User: What chemical problem does a nanobody face on 4a-hydroxytetrahydrobiopterin dehydratase from Brevundimonas?

Advisor: The site mixes small alanines, which offer little surface to grip, with acidic and basic side chains that prefer to stay in water. A binder has to fit the former while compensating the latter for any water it displaces. All structures and outcomes here are computed, and none has been checked by experiment.

User: I number each chain sequentially, with no antibody scheme.

The target sequence is: MVQPIPPSDIADAVAALEHWRYDPERRAIHRSLVFPGFVQALAAMVEIGFAAERANHHPEWFNVYDRLDIWLTTHDADGLSEKDLDLARSVDRLVAGRLATA

The starting nanobody, our first parent sequence, is: QVQLVESGGGLVQAGGSLRLSCAASGSISSFFLMGWYRQAPGKQRELVAVIYSDGATFYADSVEGRSTISSDNAKNTVYLQLSSLKPEDTAVYYCNARRNRTADGVGTESYWGQGTQVTVSS

Predicted starting complex, target first:
Amino acid sequence: MVQPIPPSDIADAVAALEHWRYDPERRAIHRSLVFPGFVQALAAMVEIGFAAERANHHPEWFNVYDRLDIWLTTHDADGLSEKDLDLARSVDRLVAGRLATA
Amino acid sequence: QVQLVESGGGLVQAGGSLRLSCAASGSISSFFLMGWYRQAPGKQRELVAVIYSDGATFYADSVEGRSTISSDNAKNTVYLQLSSLKPEDTAVYYCNARRNRTADGVGTESYWGQGTQVTVSS
């Protein structure tokens, strides 16, 4: 059983993540990513998928063309756990330098 | 070297309002987050509210609906408006600013102000 982040700590844990925001309706952290095109989004999803499988922790996500929305949550914890934070950091490393420029 | 200076604290009656200000010595756009924490006597410091560089905000449950955080980049200042104050809001309020040293978030730099006392009388 994965240990949940205590409610008193959720605010500070999320605040430590530069690119992720808490979604209270999903009890999840969320990041929206925009890539140069579909191929780059798909490639990133494959790499994130391998990282998720190695961590035994998988995202909820939605892709349309060059956009990927990722939500991280832990169903066994009915909210956030350290696994969510760890995977968020892995996603950030994997996508660094690969997103569309504004 | 970043300096953060809080102001706006004081004594207020329950149900009242205060606006706290945090002036930074440099551009606040260099931080991904600025925010407010508070510490009551004998208790751990707790997050009150944060504002991210993209304008998103996050509030602790204890102040949800009773507080508003905002920033003025031209003045390098972050504000916390507190309303409907309760005696349990009595604490020293600290301004905090954070930035990452690396793209993956390792090595976070955190800066704190000296604090401003808020006292809410019943």

What does F32->H/Y52->E do to this binder?

Advisor: F32 in CDR1 rests against target E18, and Y52 in CDR2 against target A15 and R21. The design is predicted to destabilize the complex. No reliable pose emerges, but losing hydrophobic ring surface may cost more than a glutamate near R21 could repay.

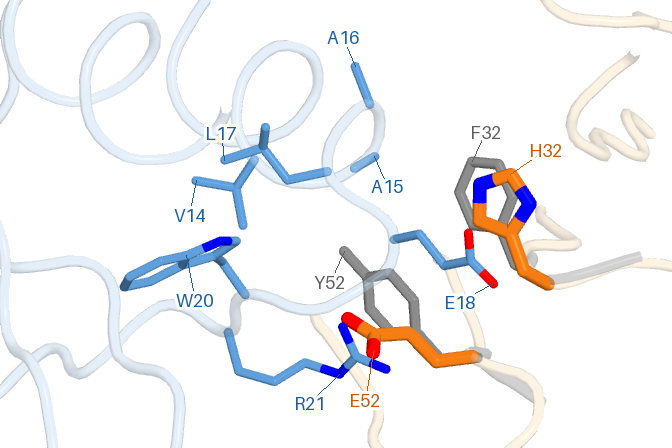
Y52->E/F32->H overlaid on the parent pose near target A15, E18 and R21, with old side chains gray, new ones orange and target residues blue. Only one of the repeated predictions is pictured each time, with dashes for its possible hydrogen bonds; the discussion ignores those that don't recur across predictions.

User: And F32->N/N100->T?

Advisor: Both positions meet target E18, F32 by packing and N100, in CDR3, by a hydrogen bond. Predicted affinity is lower. The binding mode is uncertain, perhaps because both supports for E18 change at once.

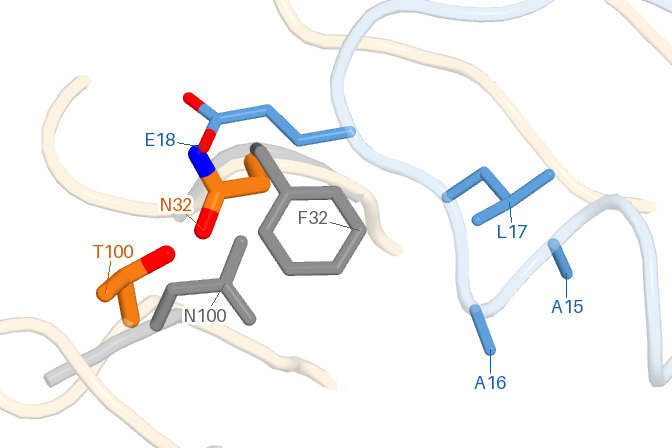
F32->N/N100->T overlaid on the parent pose near target A15 and E18.

User: What about D54->W/F58->I?

Advisor: In CDR2, D54 forms a salt bridge with target R21, while F58 lies against target A11 and Y22. These swaps are predicted to destabilize the complex. There is no dependable pose, though tryptophan clearly cannot supply the lost charge.

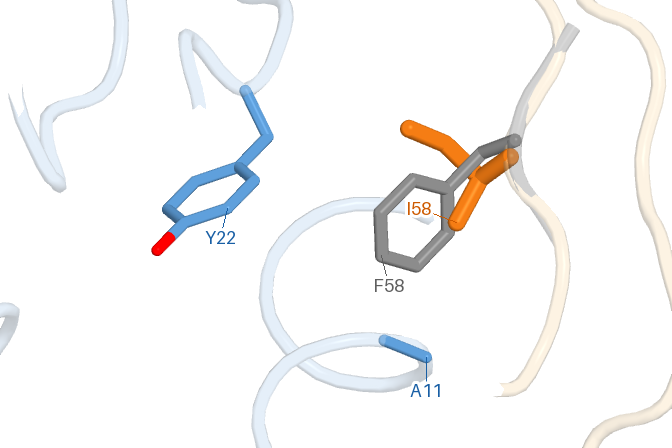
F58->I overlaid on the parent pose beside target A11 and Y22.

User: How does L33->P/D54->Y fare?

Advisor: L33 in CDR1 covers target A15, and D54 pairs with target R21. Predicted affinity falls, and the placement is unresolved. Proline could distort the loop, while tyrosine gives up the salt bridge.

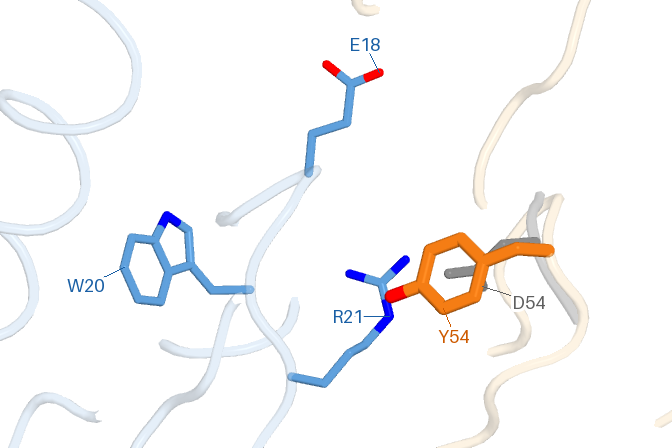
D54->Y overlaid on the parent pose near target E18, W20 and R21.

User: And L33->F/D54->Q?

Advisor: The same contacts, with target A15 and R21, are at stake. The pair is predicted to destabilize the complex, leaving no trustworthy pose. Glutamine is polar but neutral, so the missing charge may matter, as may the extra bulk at 33.

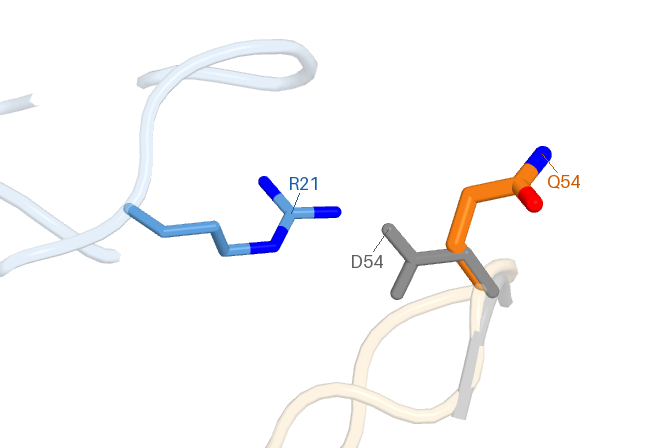
D54->Q overlaid on the parent pose beside target R21.

User: What happens with F32->Y/F58->L?

Advisor: F32 leans on target E18, and F58 on target A11 and Y22. Predicted affinity is higher, and this becomes the parent sequence. Y32 keeps the E18 contact and hydrogen-bonds to the backbone of target A15, plausibly anchoring the ring through its hydroxyl. L58 touches target A11 and V14, and framework L47 gains contact with target D12. Either swap could be responsible.

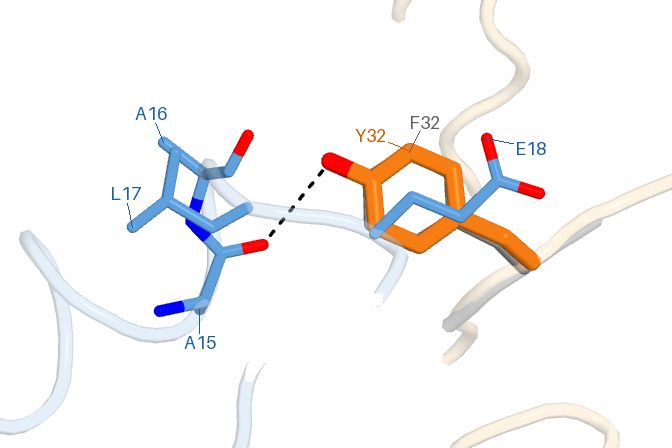
F32->Y beside target A15, A16 and E18.

User: What about Y52->W/A56->V?

Advisor: In this parent, Y52 sits against target R21, which A56 in CDR2 only grazes. The design is predicted to stabilize the complex and is carried forward. W52 spans target V14, A15 and R21 and hydrogen-bonds to the backbone of target L17. V56 presses against R21, and binder V50 now reaches A15. The larger side chains probably fill spare room together.

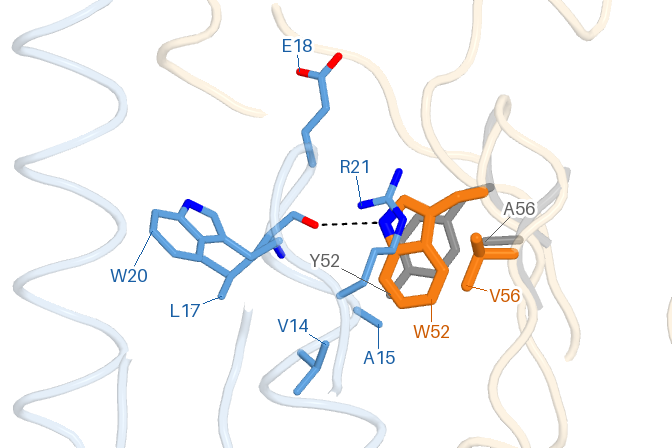
Y52->W/A56->V among target V14, A15, L17 and R21.

User: And N100->Y/D104->N?

Advisor: N100 hydrogen-bonds to target E18, and D104, also in CDR3, skims target A96. Predicted affinity is much lower. The pose shifts, with Y100 bonding to the E18 backbone and touching target H19, while N104 finds no steady partner. Other contacts form, but binder Y32 loses target E18 and its backbone bond to A16, and framework Y37 loses its bond to target D12. Accommodating the ring may pull the binder out of register.

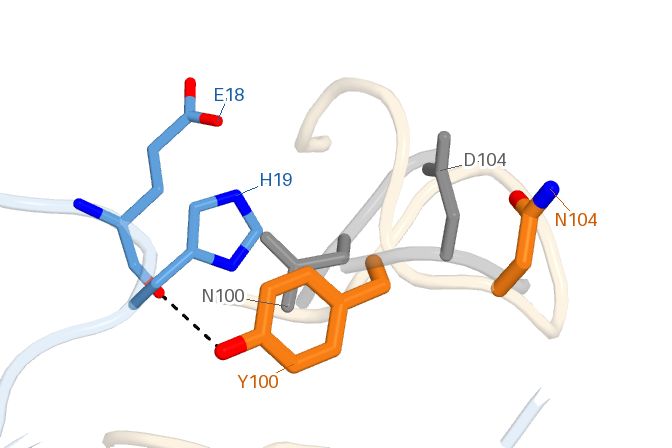
D104->N/N100->Y near target E18 and H19, with the old binder overlaid on the new pose.

User: How about N100->S/V106->R?

Advisor: N100 has its bond to target E18, while V106 in CDR3 makes no lasting contact. Together the swaps are predicted to stabilize the complex, giving a new parent sequence. S100 keeps the bond with a shorter side chain. R106 lands near target R93, a like charge, which does not explain the gain. Binder D104 now engages target R89 and R93, so the loop may be better seated.

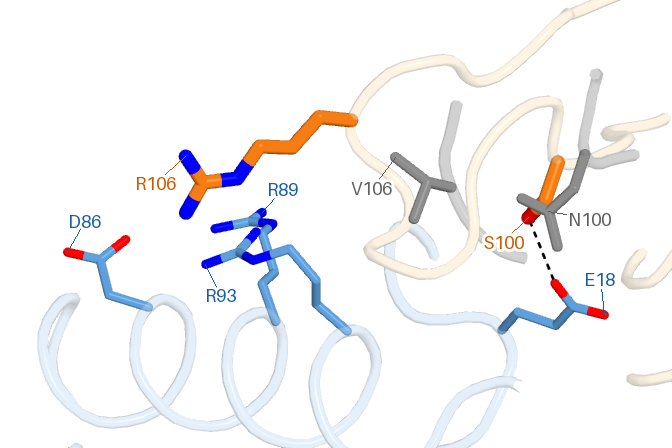
N100->S/V106->R with target E18, D86, R89 and R93.

User: What does D54->R/D104->P do?

Advisor: D54 pairs with target R21, and D104 lies against target R89 while forming a salt bridge with R93. Predicted affinity drops sharply, and no pose is convincing. Both acidic partners are gone, and R54 would probably repel R21.

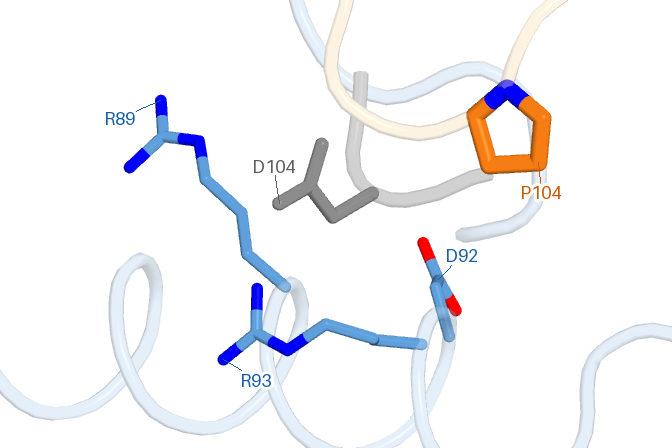
D104->P overlaid on the parent pose near target R89, D92 and R93.

User: And D54->S/Y59->L?

Advisor: D54 holds target R21, whereas Y59 in CDR2 just brushes target A11. This design is predicted to destabilize the complex greatly, with no settled binding mode. The lost salt bridge is the natural suspect, although Y59 may also support the nanobody's fold.

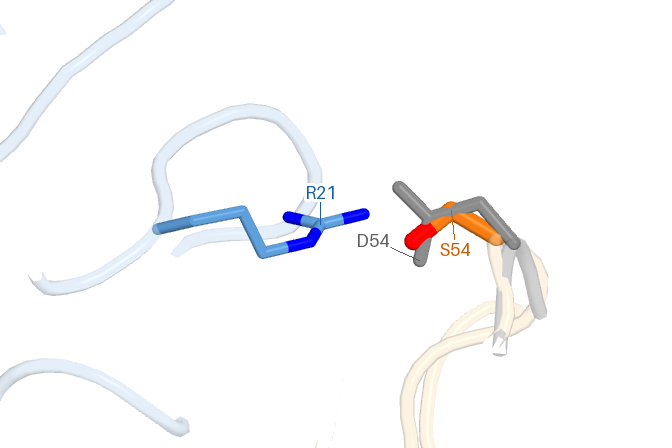
D54->S overlaid on the parent pose beside target R21.

User: What about Y32->F/L33->M?

Advisor: Y32 bonds to the backbone of target A15 and A16 and rests on E18, while L33 covers A15. Predicted affinity is far lower. F32 retains the packing but has no hydroxyl for those bonds, and M33 hardly reaches A15. Binder W52 also loses contact with E18, and binder R98 with A15. This supports a role for the hydroxyl without isolating it.

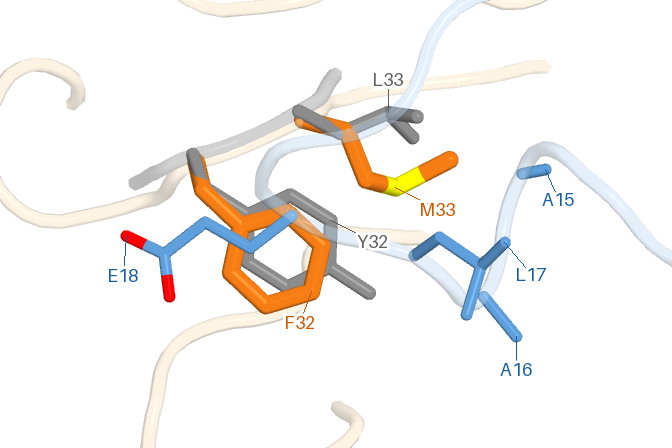
Y32->F/L33->M beside target A15, A16 and E18.

User: How does V56->L/A103->F fare?

Advisor: V56 contacts target R21, and A103 in CDR3 lightly touches target D92, R93 and A96. The swaps are predicted to destabilize the complex strongly. L56 still meets R21, and F103 only grazes A96. Binder Y32 loses its bond to target A15 and binder W52 its contact with target E18, suggesting that the added bulk unseats neighbors.

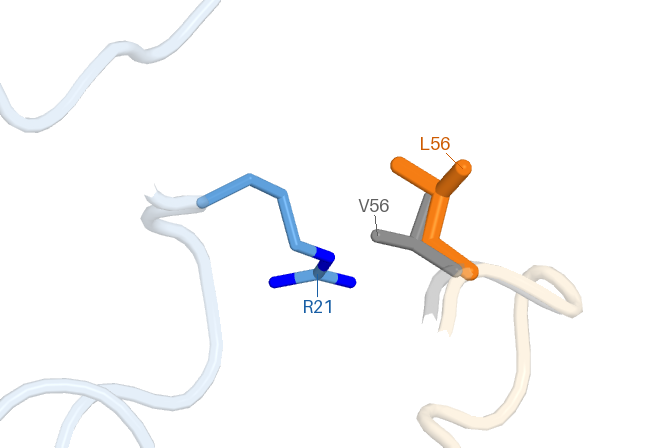
V56->L beside target R21.

User: And L33->F/D104->P?

Advisor: L33 sits over target A15, and D104 engages target R89 and R93. Predicted affinity is much lower. F33 stays on A15, but P104 has no steady contact. Binder Y32 loses its backbone bonds and binder V50 its hold on A15. The ring may crowd that patch while proline removes the salt bridge.

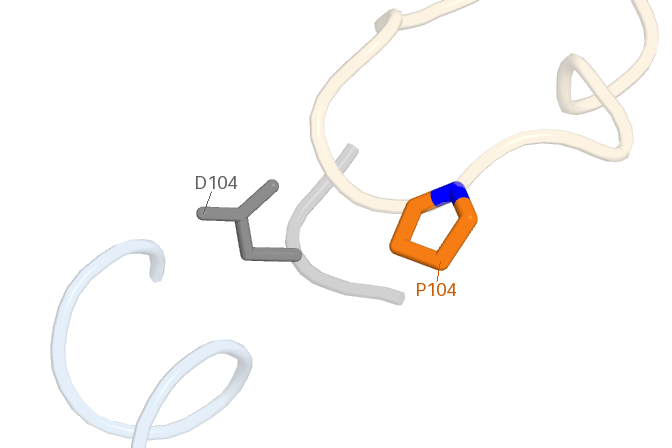
D104->P with the old binder overlaid on the new pose and no target residue near enough to draw.

User: What happens with L58->I/D104->W?

Advisor: L58 touches target A11 and V14, and D104 target R89 and R93. A large destabilization of the complex is predicted. I58 keeps only A11, and W104 makes no lasting contact. Binder Y32 loses its bond to target A15, and binder W52 slips off target E18. The altered branching and the lost charge could both contribute.

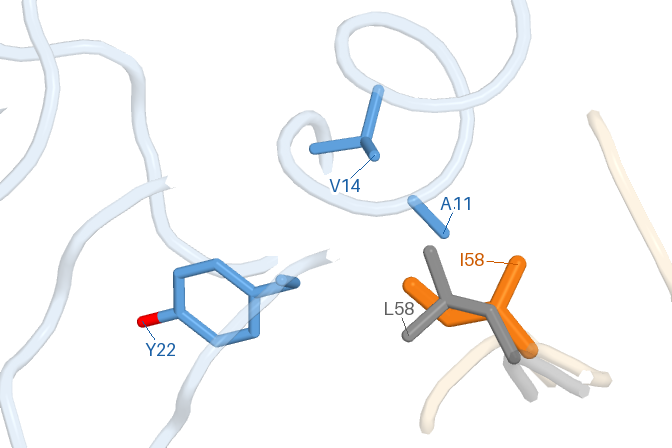
L58->I near target A11, V14 and Y22.

User: What about L33->N/G105->F?

Advisor: L33 covers target A15, while G105 in CDR3 has no steady partner. Predicted affinity is lower. N33 bonds to the A15 backbone, but binder Y32 loses its own bond there, and F105 stays unengaged. Binder R98 gives up its salt bridge with target D12 for contacts with A15 and A16. The new contacts apparently fail to repay the old.

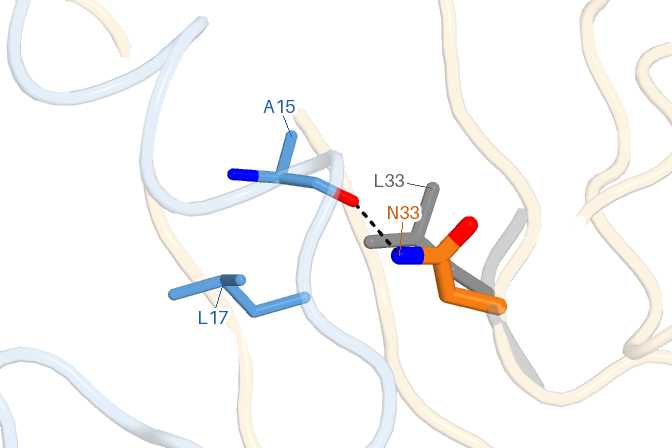
L33->N beside target A15 and L17.

User: And V56->T/S100->K?

Advisor: V56 rests on target R21, and S100 hydrogen-bonds to target E18. The pair is predicted to destabilize the complex severely. T56 keeps its contact, and K100 lies along E18 and forms a salt bridge with it. However, binder Y32 loses its backbone bonds and binder W52 loses E18. The long lysine may disturb this cluster, though the more polar threonine could share the blame.

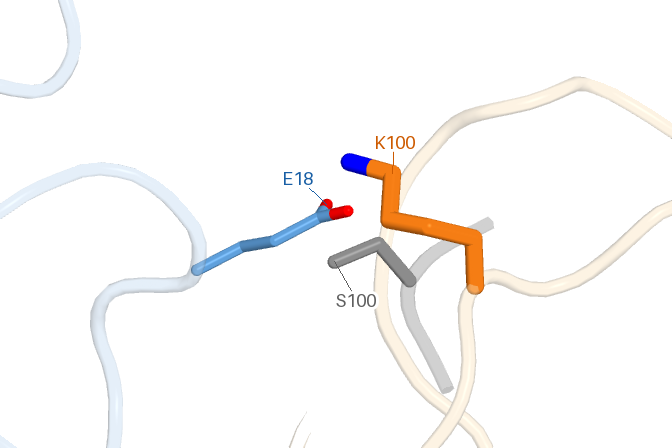
S100->K beside target E18.

User: Which design comes out best overall?

Advisor: The one carrying F32->Y/Y52->W/A56->V/F58->L/N100->S/V106->R. Its predicted affinity is far higher than the starting nanobody's, and its modelled interface is confident.

Its sequence is: QVQLVESGGGLVQAGGSLRLSCAASGSISSFYLMGWYRQAPGKQRELVAVIWSDGVTLYADSVEGRSTISSDNAKNTVYLQLSSLKPEDTAVYYCNARRSRTADGRGTESYWGQGTQVTVSS

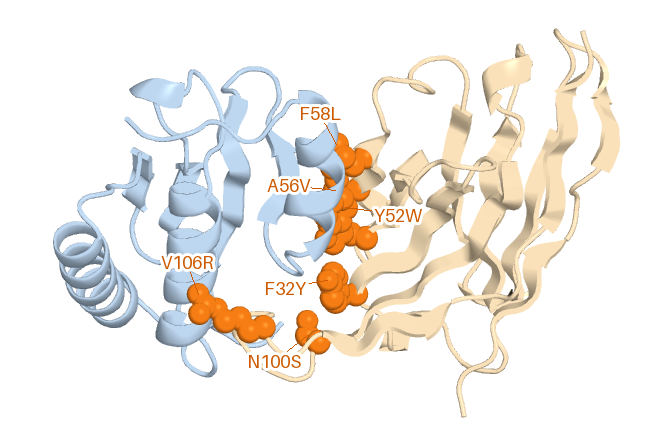
The whole final complex, with the target pale blue, the binder pale orange and side chains that differ from the start as orange spheres.

User: So what does this target want from a binder?

Advisor: The predictions favor close hydrophobic cover over target A11, V14 and A15, supplied by binder L33, L47, V50 and L58. They also favor rings that can hydrogen-bond to the target backbone, Y32 at A15 and A16 and W52 at L17. Binder position 56 suits a compact valine against target R21, and position 100 a small hydrogen-bond donor for target E18.

Around this core, binder D54 pairs with target R21, D104 with target R93, and R98, helped by Y37, with target D12. Binder R106 comes with a favorable design but has no clear role of its own.

The predictions argue against removing either aspartate, replacing L33, or adding bulk at 100 or 103, although swaps always come in pairs, so single-position lessons remain inferences. Above all, they disfavor gaining a hydrogen bond or salt bridge at the expense of the contacts that Y32 and W52 already make.